Researcher: The target is a Large polyvalent protein associated domain-containing protein from Bacillota, possibly just one domain of it. The binder is a 72-residue minibinder.

Target sequence: MKVRYVGTTFGFGIDGLTNHKIYNCIAIESPFLRVIDDSGEDYLYSAINPGEFEGESEGHWEIINDNKNRDLFKLMNTNKK

Starting binder: MREVVEEIVSLIYQISPWKGRNAEEYLFAALRGGEASREFLAYFIRFALKRYRGKMSPDVKRRLEELLRRVQ

Backbone model:
Amino acid sequence: MKVRYVGTTFGFGIDGLTNHKIYNCIAIESPFLRVIDDSGEDYLYSAINPGEFEGESEGHWEIINDNKNRDLFKLMNTNKK
Amino acid sequence: MREVVEEIVSLIYQISPWKGRNAEEYLFAALRGGEASREFLAYFIRFALKRYRGKMSPDVKRRLEELLRRVQ
Repeated sequence: MKVRYVGTTFGFGIDGLTNHKIYNCIAIESPFLRVIDDSGEDYLYSAINPGEFEGESEGHWEIINDNKNRDLFKLMNTNKK
Repeated sequence: MREVVEEIVSLIYQISPWKGRNAEEYLFAALRGGEASREFLAYFIRFALKRYRGKMSPDVKRRLEELLRRVQ
């Protein structure tokens, strides 16, 4: 699965997500995505607000490639709107 | 606050060298700028506990939680 992060960069780069960059999502651990971030290692990010921490940033994922069951679409459209 | 920063950085390095290098640069810059208050460090520790969930050994998690209690 592949997702694009859209949002601000939290933690001055320590968060490991860059605006408009595409990442590999290797698992869904609801309500989180397990993503290979800028470090090349896997971390858990909120499926709804990946870059957010205590109001510091707002962000979301754009689905680039889903799995055969459309699990990213299901998770994100359940919480959208 | 230097001792707390040094221990935080050491613990983040145990999670990830990449994350540790970035944390080191960020936190020591905060120390030099006089911004490494108790509130600032507590905020960073809460961030680390949330963002690095699943990447911490039980010992690293416990030590971060102890540091959080110390600065709150």

What is the site like?

Modeller: It spans strands and loops of the target, mixing hydrophobic and aromatic residues such as Phe12, Ile14, Tyr43, Tyr45 and Phe53 with acidic ones such as Asp15, Asp37, Asp42 and Glu54. All structures and binding effects here are computed, not measured. Each round compares a binder variant with the parent, the best design so far.

Researcher: Binder Tyr52, in helix 3, rests against target Tyr43. What does Tyr52Val do?

Modeller: It is predicted to be neutral, so the parent stays. Valine still reaches target Tyr43, which suggests that this contact does not require a ring.

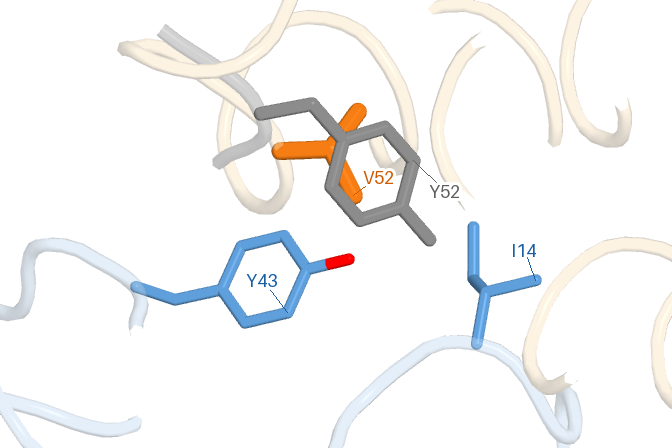
Tyr52Val near target Ile14 and Tyr43, with the old side chain gray, the new one orange and target residues blue. Throughout, dashed lines are the polar contacts of just the one model drawn; a bond that most other predictions lack is treated as absent in the text.

Researcher: And Arg51Gln/Tyr52Phe? Next to that tyrosine, binder Arg51 forms a salt bridge with target Asp15.

Modeller: The pair is predicted to strengthen binding and becomes the parent. Gln51 hydrogen-bonds to target Tyr45 and the Ile14 backbone, while Phe52 touches target Ile14 as well as Tyr43. Less polar side chains may suit this patch, though neither substitution can be credited alone.

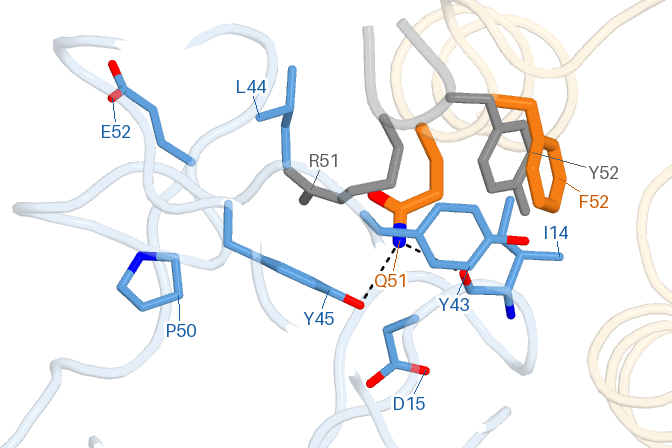
Arg51Gln/Tyr52Phe with target Ile14, Asp15, Tyr43 and Tyr45.

Researcher: What about Trp18Leu/Arg46Thr? Trp18, in helix 2, lies against target Gly16, Asp38 and Ser39. Arg46, in helix 3, touches target Phe53 and pairs with Glu54.

Modeller: It ranks far worse and is set aside. No reliable bound structure emerges. Losing the broad ring, the salt bridge or both could be responsible.

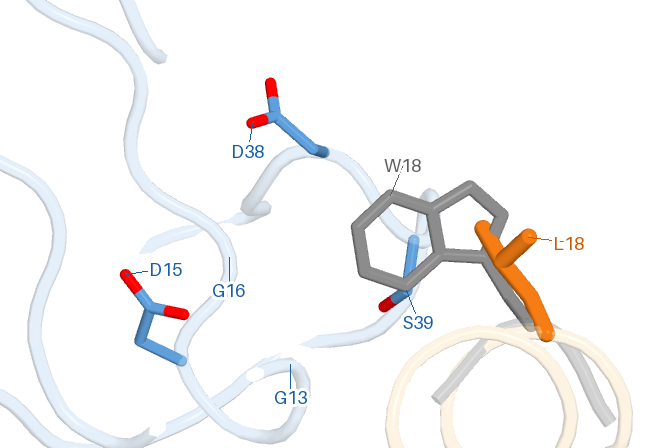
Trp18Leu overlaid on the parent's pose, near target Gly16, Asp38 and Ser39.

Researcher: Take Lys19Glu/Phe44Leu. Lys19, in helix 2, salt-bridges to target Asp37, hydrogen-bonds to the backbone of Ile14 and Asp15, and touches target Tyr43. Phe44, in helix 3, meets target Phe12 and Ile14.

Modeller: This is predicted to be highly damaging, and the parent stays. The variant cannot be placed with confidence. Glutamate would plausibly repel target Asp37, and the smaller leucine may also cost hydrophobic packing.

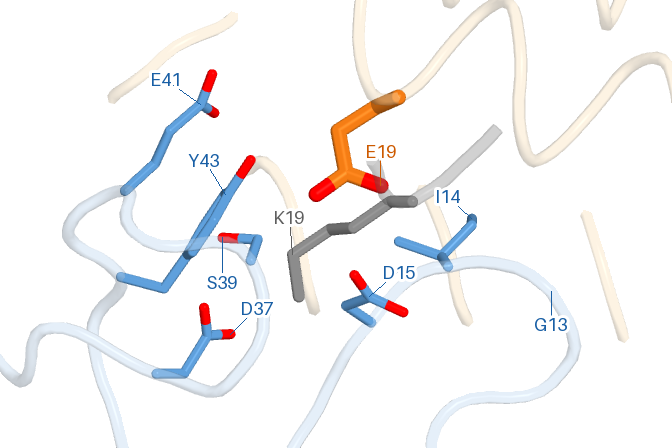
Lys19Glu among target Ile14, Asp15, Asp37 and Tyr43.

Researcher: How does Gln51Val fare, given the glutamine's hydrogen bonds to target Ile14 and Tyr45?

Modeller: It is predicted to be tolerated, with no gain, so Gln51 remains. Valine packs against target Ile14, and binder Phe47 picks up target Asp15. Nonpolar contact may make up for the missing hydrogen bonds.

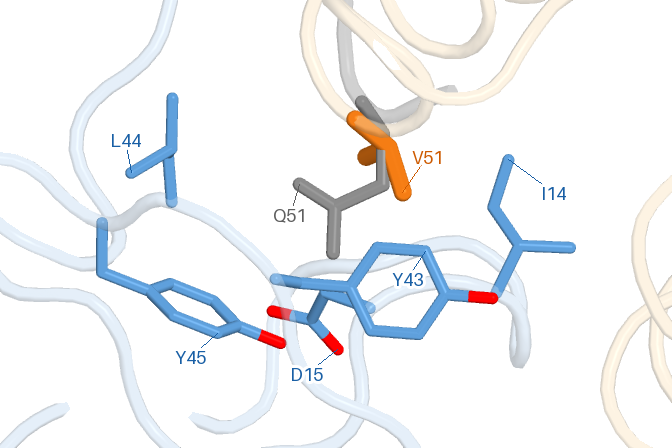
Gln51Val beside target Ile14, Asp15 and Tyr45.

Researcher: Trp18Arg/Gln51Arg replaces that same glutamine and the ring lying on target Gly16, Asp38 and Ser39. What follows?

Modeller: Binding is predicted to weaken, and neither is kept. Arg18 retains only target Ser39. Arg51 touches target Ile14 and Tyr45 and hydrogen-bonds to the Leu44 backbone. Adding positive charge is apparently not enough on this acidic surface, though either substitution could carry the cost.

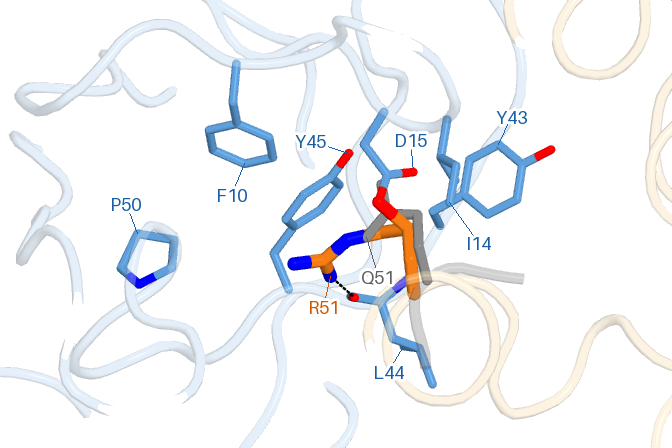
Gln51Arg with target Ile14, Leu44 and Tyr45.

Researcher: What of Lys19Thr alone, at the lysine that reaches target Ile14, Asp15, Asp37 and Tyr43?

Modeller: It is predicted to be strongly deleterious and is dropped. There is no dependable pose to inspect, but threonine is probably too short to reach the lysine's partners.

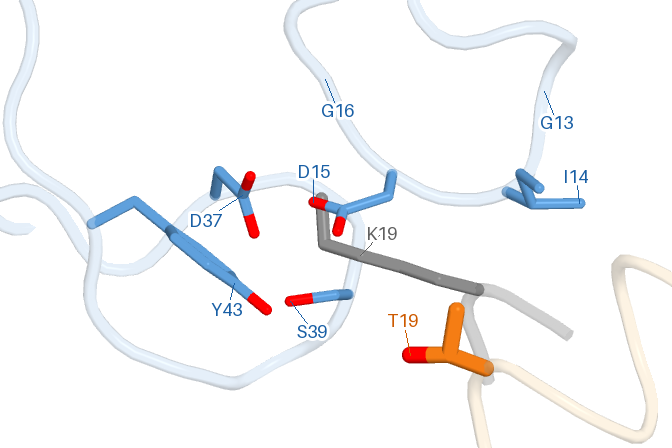
Lys19Thr near target Ile14, Asp15, Asp37 and Tyr43.

Researcher: Consider Asn22Leu/Tyr43Phe/Lys50Arg. Binder Asn22, in helix 2, touches target Gly13. Binder Tyr43 and Lys50, in helix 3, lean on target Phe53, and the lysine hydrogen-bonds to the target's Glu52 backbone.

Modeller: The combination ranks far worse, leaving the parent in place. Its placement is uncertain, so contacts cannot explain the loss or single out a substitution.

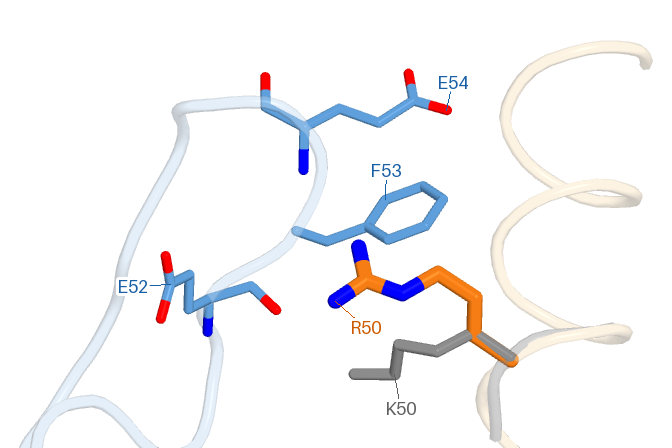
Lys50Arg overlaid on the parent's pose, beside target Glu52, Phe53 and Glu54.

Researcher: Binder Tyr26, in helix 2, sits against target Phe12. What happens with Tyr26Arg?

Modeller: It is predicted to be beneficial and carries forward. Arginine only grazes target Gly11 and Phe12, and binder Gln51 loses its hydrogen bond to target Ile14, so the contacts do not explain the gain. Longer-range attraction to the acidic site is one possibility.

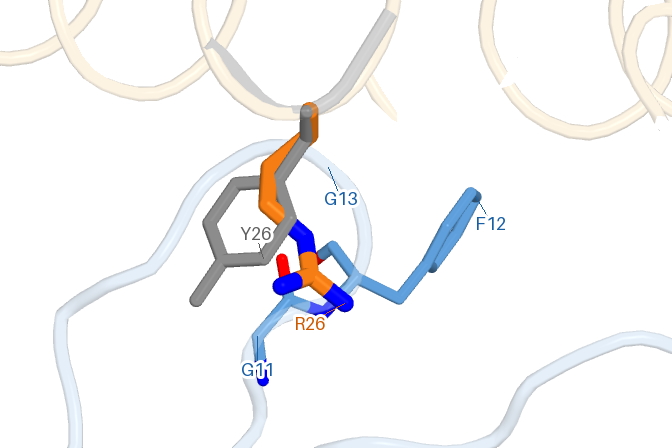
Tyr26Arg near target Gly11, Phe12 and Gly13, with the earlier binder overlaid on the new pose.

Researcher: And Gln51Asp? The glutamine now touches target Tyr43 and hydrogen-bonds to Tyr45, while its backbone bonds to that of target Leu44.

Modeller: That ranks worse, so glutamine stays. Aspartate merely brushes target Ile14 and Tyr43. Since valine is tolerated here, the likelier problem is a negative charge beside a hydrophobic patch on an acidic target, more than the lost hydrogen bonds.

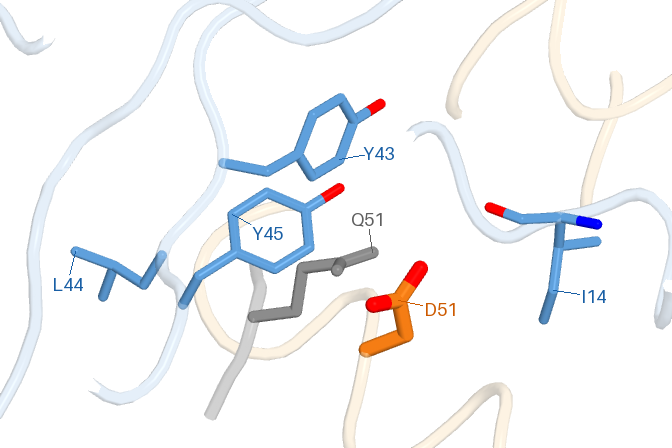
Gln51Asp with target Ile14, Tyr43, Leu44 and Tyr45.

Researcher: What about Lys19Tyr/Arg26Gln/Phe40Tyr? Lys19 now pairs with target Asp37, hydrogen-bonds to Asp15 and Tyr45, and touches target Ile14 and Tyr43. Arg26 skims target Gly11 and Phe12, and binder Phe40, in helix 3, contacts that same Phe12.

Modeller: Together they are predicted to be advantageous, giving a new parent. Tyr19 hydrogen-bonds to target Asp37 and nestles against target Ile14, Gly16, Ser39 and Tyr43. Gln26 and Tyr40 both meet target Phe12. Binder Asn22 gains a hydrogen bond to the target's Gly13 backbone, and binder Phe47 adds target Phe12 and Asp15. Tyr19 may help by combining broad packing with a polar tip, but this round cannot separate the substitutions.

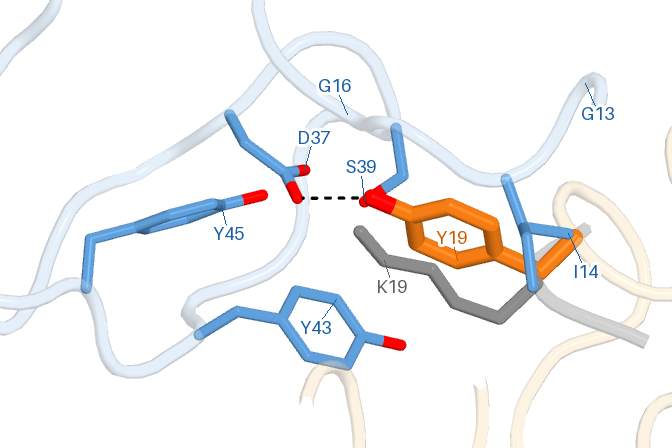
Lys19Tyr among target Ile14, Gly16, Asp37, Ser39 and Tyr43.

Researcher: Then what does Tyr19Lys do by itself, removing that ring and its hydrogen bond to target Asp37?

Modeller: It is predicted to weaken binding greatly, so Tyr19 stays. Lysine restores the salt bridge and still contacts target Ile14 and Tyr43, but misses Gly16 and Ser39. Among other shifts, binder Gln51 stops packing against target Tyr45. With position 19 isolated, the ring's fit appears to be worth more than the charge pair in this parent.

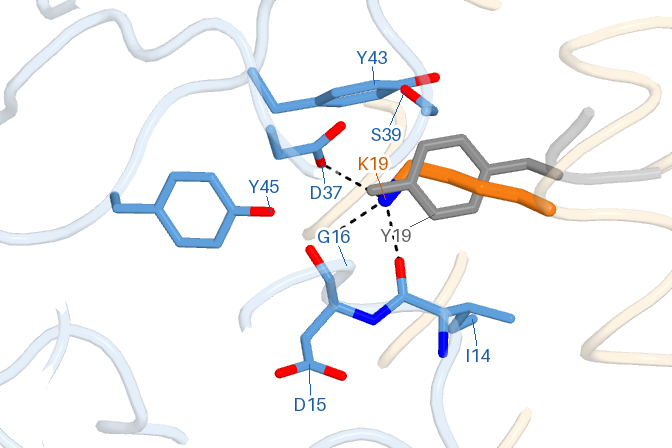
Tyr19Lys near target Ile14, Gly16, Asp37 and Ser39.

Researcher: Trp18Tyr/Tyr19Lys makes the same swap and also changes the tryptophan, now resting on target Asp38 and Ser39. How does it compare?

Modeller: It ranks far worse than the parent and is discarded. Tyr18 keeps the tryptophan's partners, while Lys19 pairs with target Asp37 and hydrogen-bonds to Ile14, Asp15 and Tyr45. Binder Arg46, Phe47 and Gln51 each lose some packing. Removing Tyr19 could account for the drop, so the effect of Tyr18 is unclear.

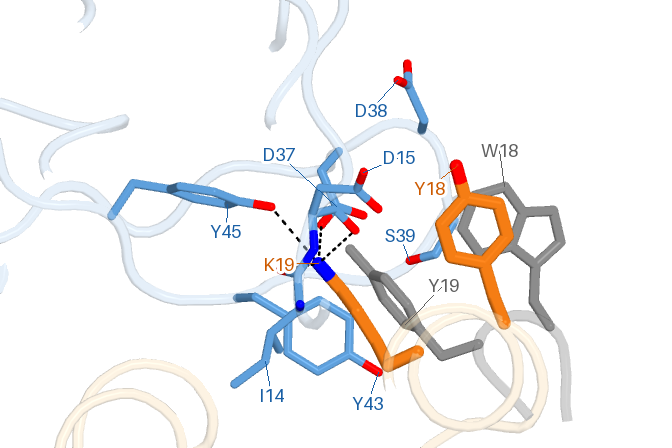
Trp18Tyr/Tyr19Lys with target Ile14, Asp37, Asp38 and Ser39.

Researcher: In helix 3, Arg46 salt-bridges to target Glu54, and binder Ala48 just reaches target Ile14. What does Arg46Tyr/Ala48Asp give?

Modeller: The pair is predicted to be severely damaging and is not kept. No trustworthy pose results. Tyrosine cannot form the salt bridge, and aspartate may force a charge against target Ile14; either could matter.

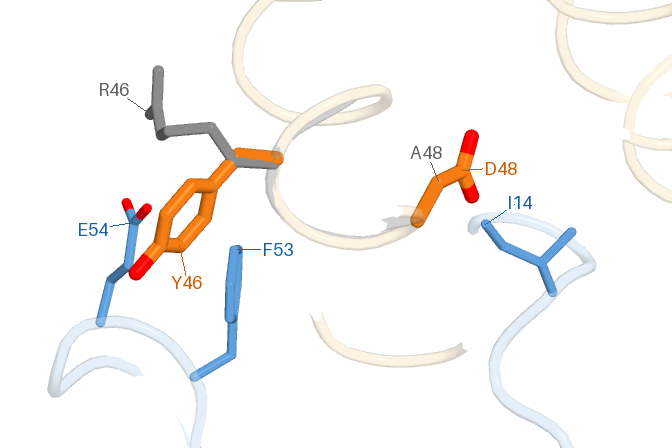
Arg46Tyr/Ala48Asp overlaid on the parent's pose, near target Ile14, Phe53 and Glu54.

Researcher: And Lys55Ile? This loop lysine forms a salt bridge with target Asp42, hydrogen-bonds to its backbone and touches target Tyr43, but lies near the target's positive Arg34.

Modeller: Binding is predicted to weaken sharply, so lysine stays. The variant's bound arrangement is unresolved. Presumably the bonds to target Asp42, which isoleucine's side chain cannot make, outweigh any repulsion from Arg34.

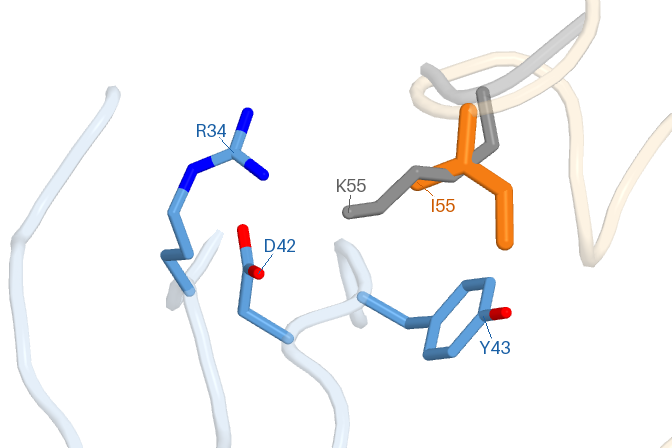
Lys55Ile overlaid on the parent's pose, beside target Arg34, Asp42 and Tyr43.

Researcher: How about Lys50Leu/Phe52Tyr? Lys50 lies against target Phe53, and binder Phe52 against target Ile14 and Tyr43.

Modeller: It is predicted to be deleterious, and the parent stands. Leu50 keeps target Phe53, but Tyr52 loses target Ile14. Binder Phe47 and Arg53 also lose packing, although binder Tyr19 and Arg53 gain hydrogen bonds to the target backbone. The added hydroxyl may shift the ring away from Ile14, but the leucine could contribute too.

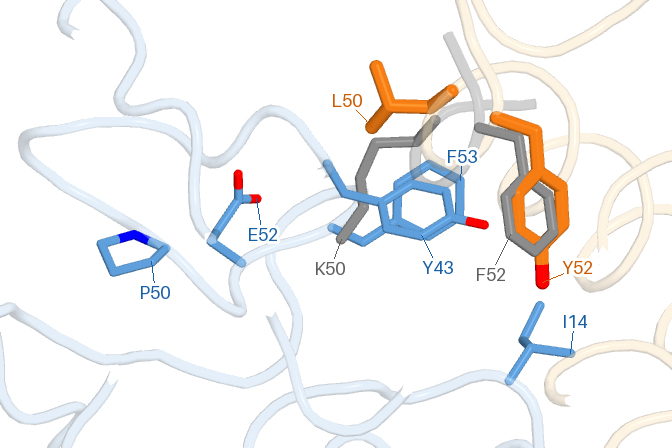
Lys50Leu/Phe52Tyr with target Ile14, Tyr43 and Phe53.

Researcher: Which design ranks best overall?

Modeller: The one carrying Lys19Tyr/Tyr26Gln/Phe40Tyr/Arg51Gln/Tyr52Phe, which ranks far better than the start and has a confidently predicted interface.

Final binder: MREVVEEIVSLIYQISPWYGRNAEEQLFAALRGGEASREYLAYFIRFALKQFRGKMSPDVKRRLEELLRRVQ

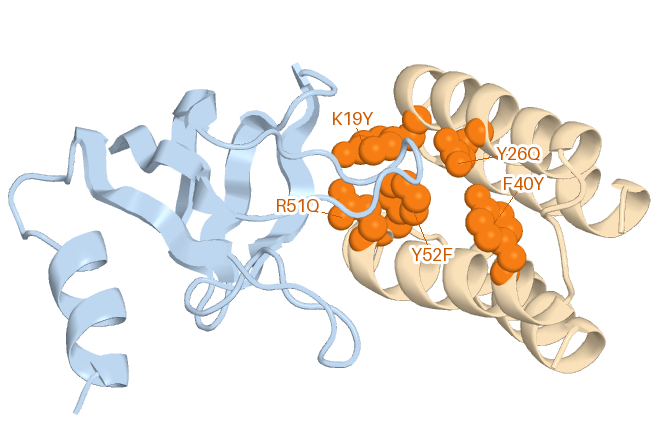
The whole final complex, with the target pale blue, the binder pale orange and side chains that differ from the start as orange spheres.

Researcher: So what does this target want from a binder?

Modeller: The predictions most clearly favor tyrosine at binder position 19, packing broadly while hydrogen-bonding to target Asp37, and lysine at 55, paired with target Asp42. Position 51 appears to prefer an uncharged side chain, either glutamine or valine.

In the modelled interface, binder aromatics at 40, 43, 44, 47 and 52 cover target Phe10, Phe12, Ile14, Tyr43 and Phe53. Binder Trp18 rests on target Asp38 and Ser39, and binder Arg46 pairs with target Glu54. These look worth keeping, though no single substitution establishes their importance.

The predictions disfavor threonine or a return to lysine at 19, aspartate at 51 and isoleucine at 55. With less certainty, because they come from combined substitutions, they also argue against acidic residues at 19 or 48 and against giving up the ring at 18.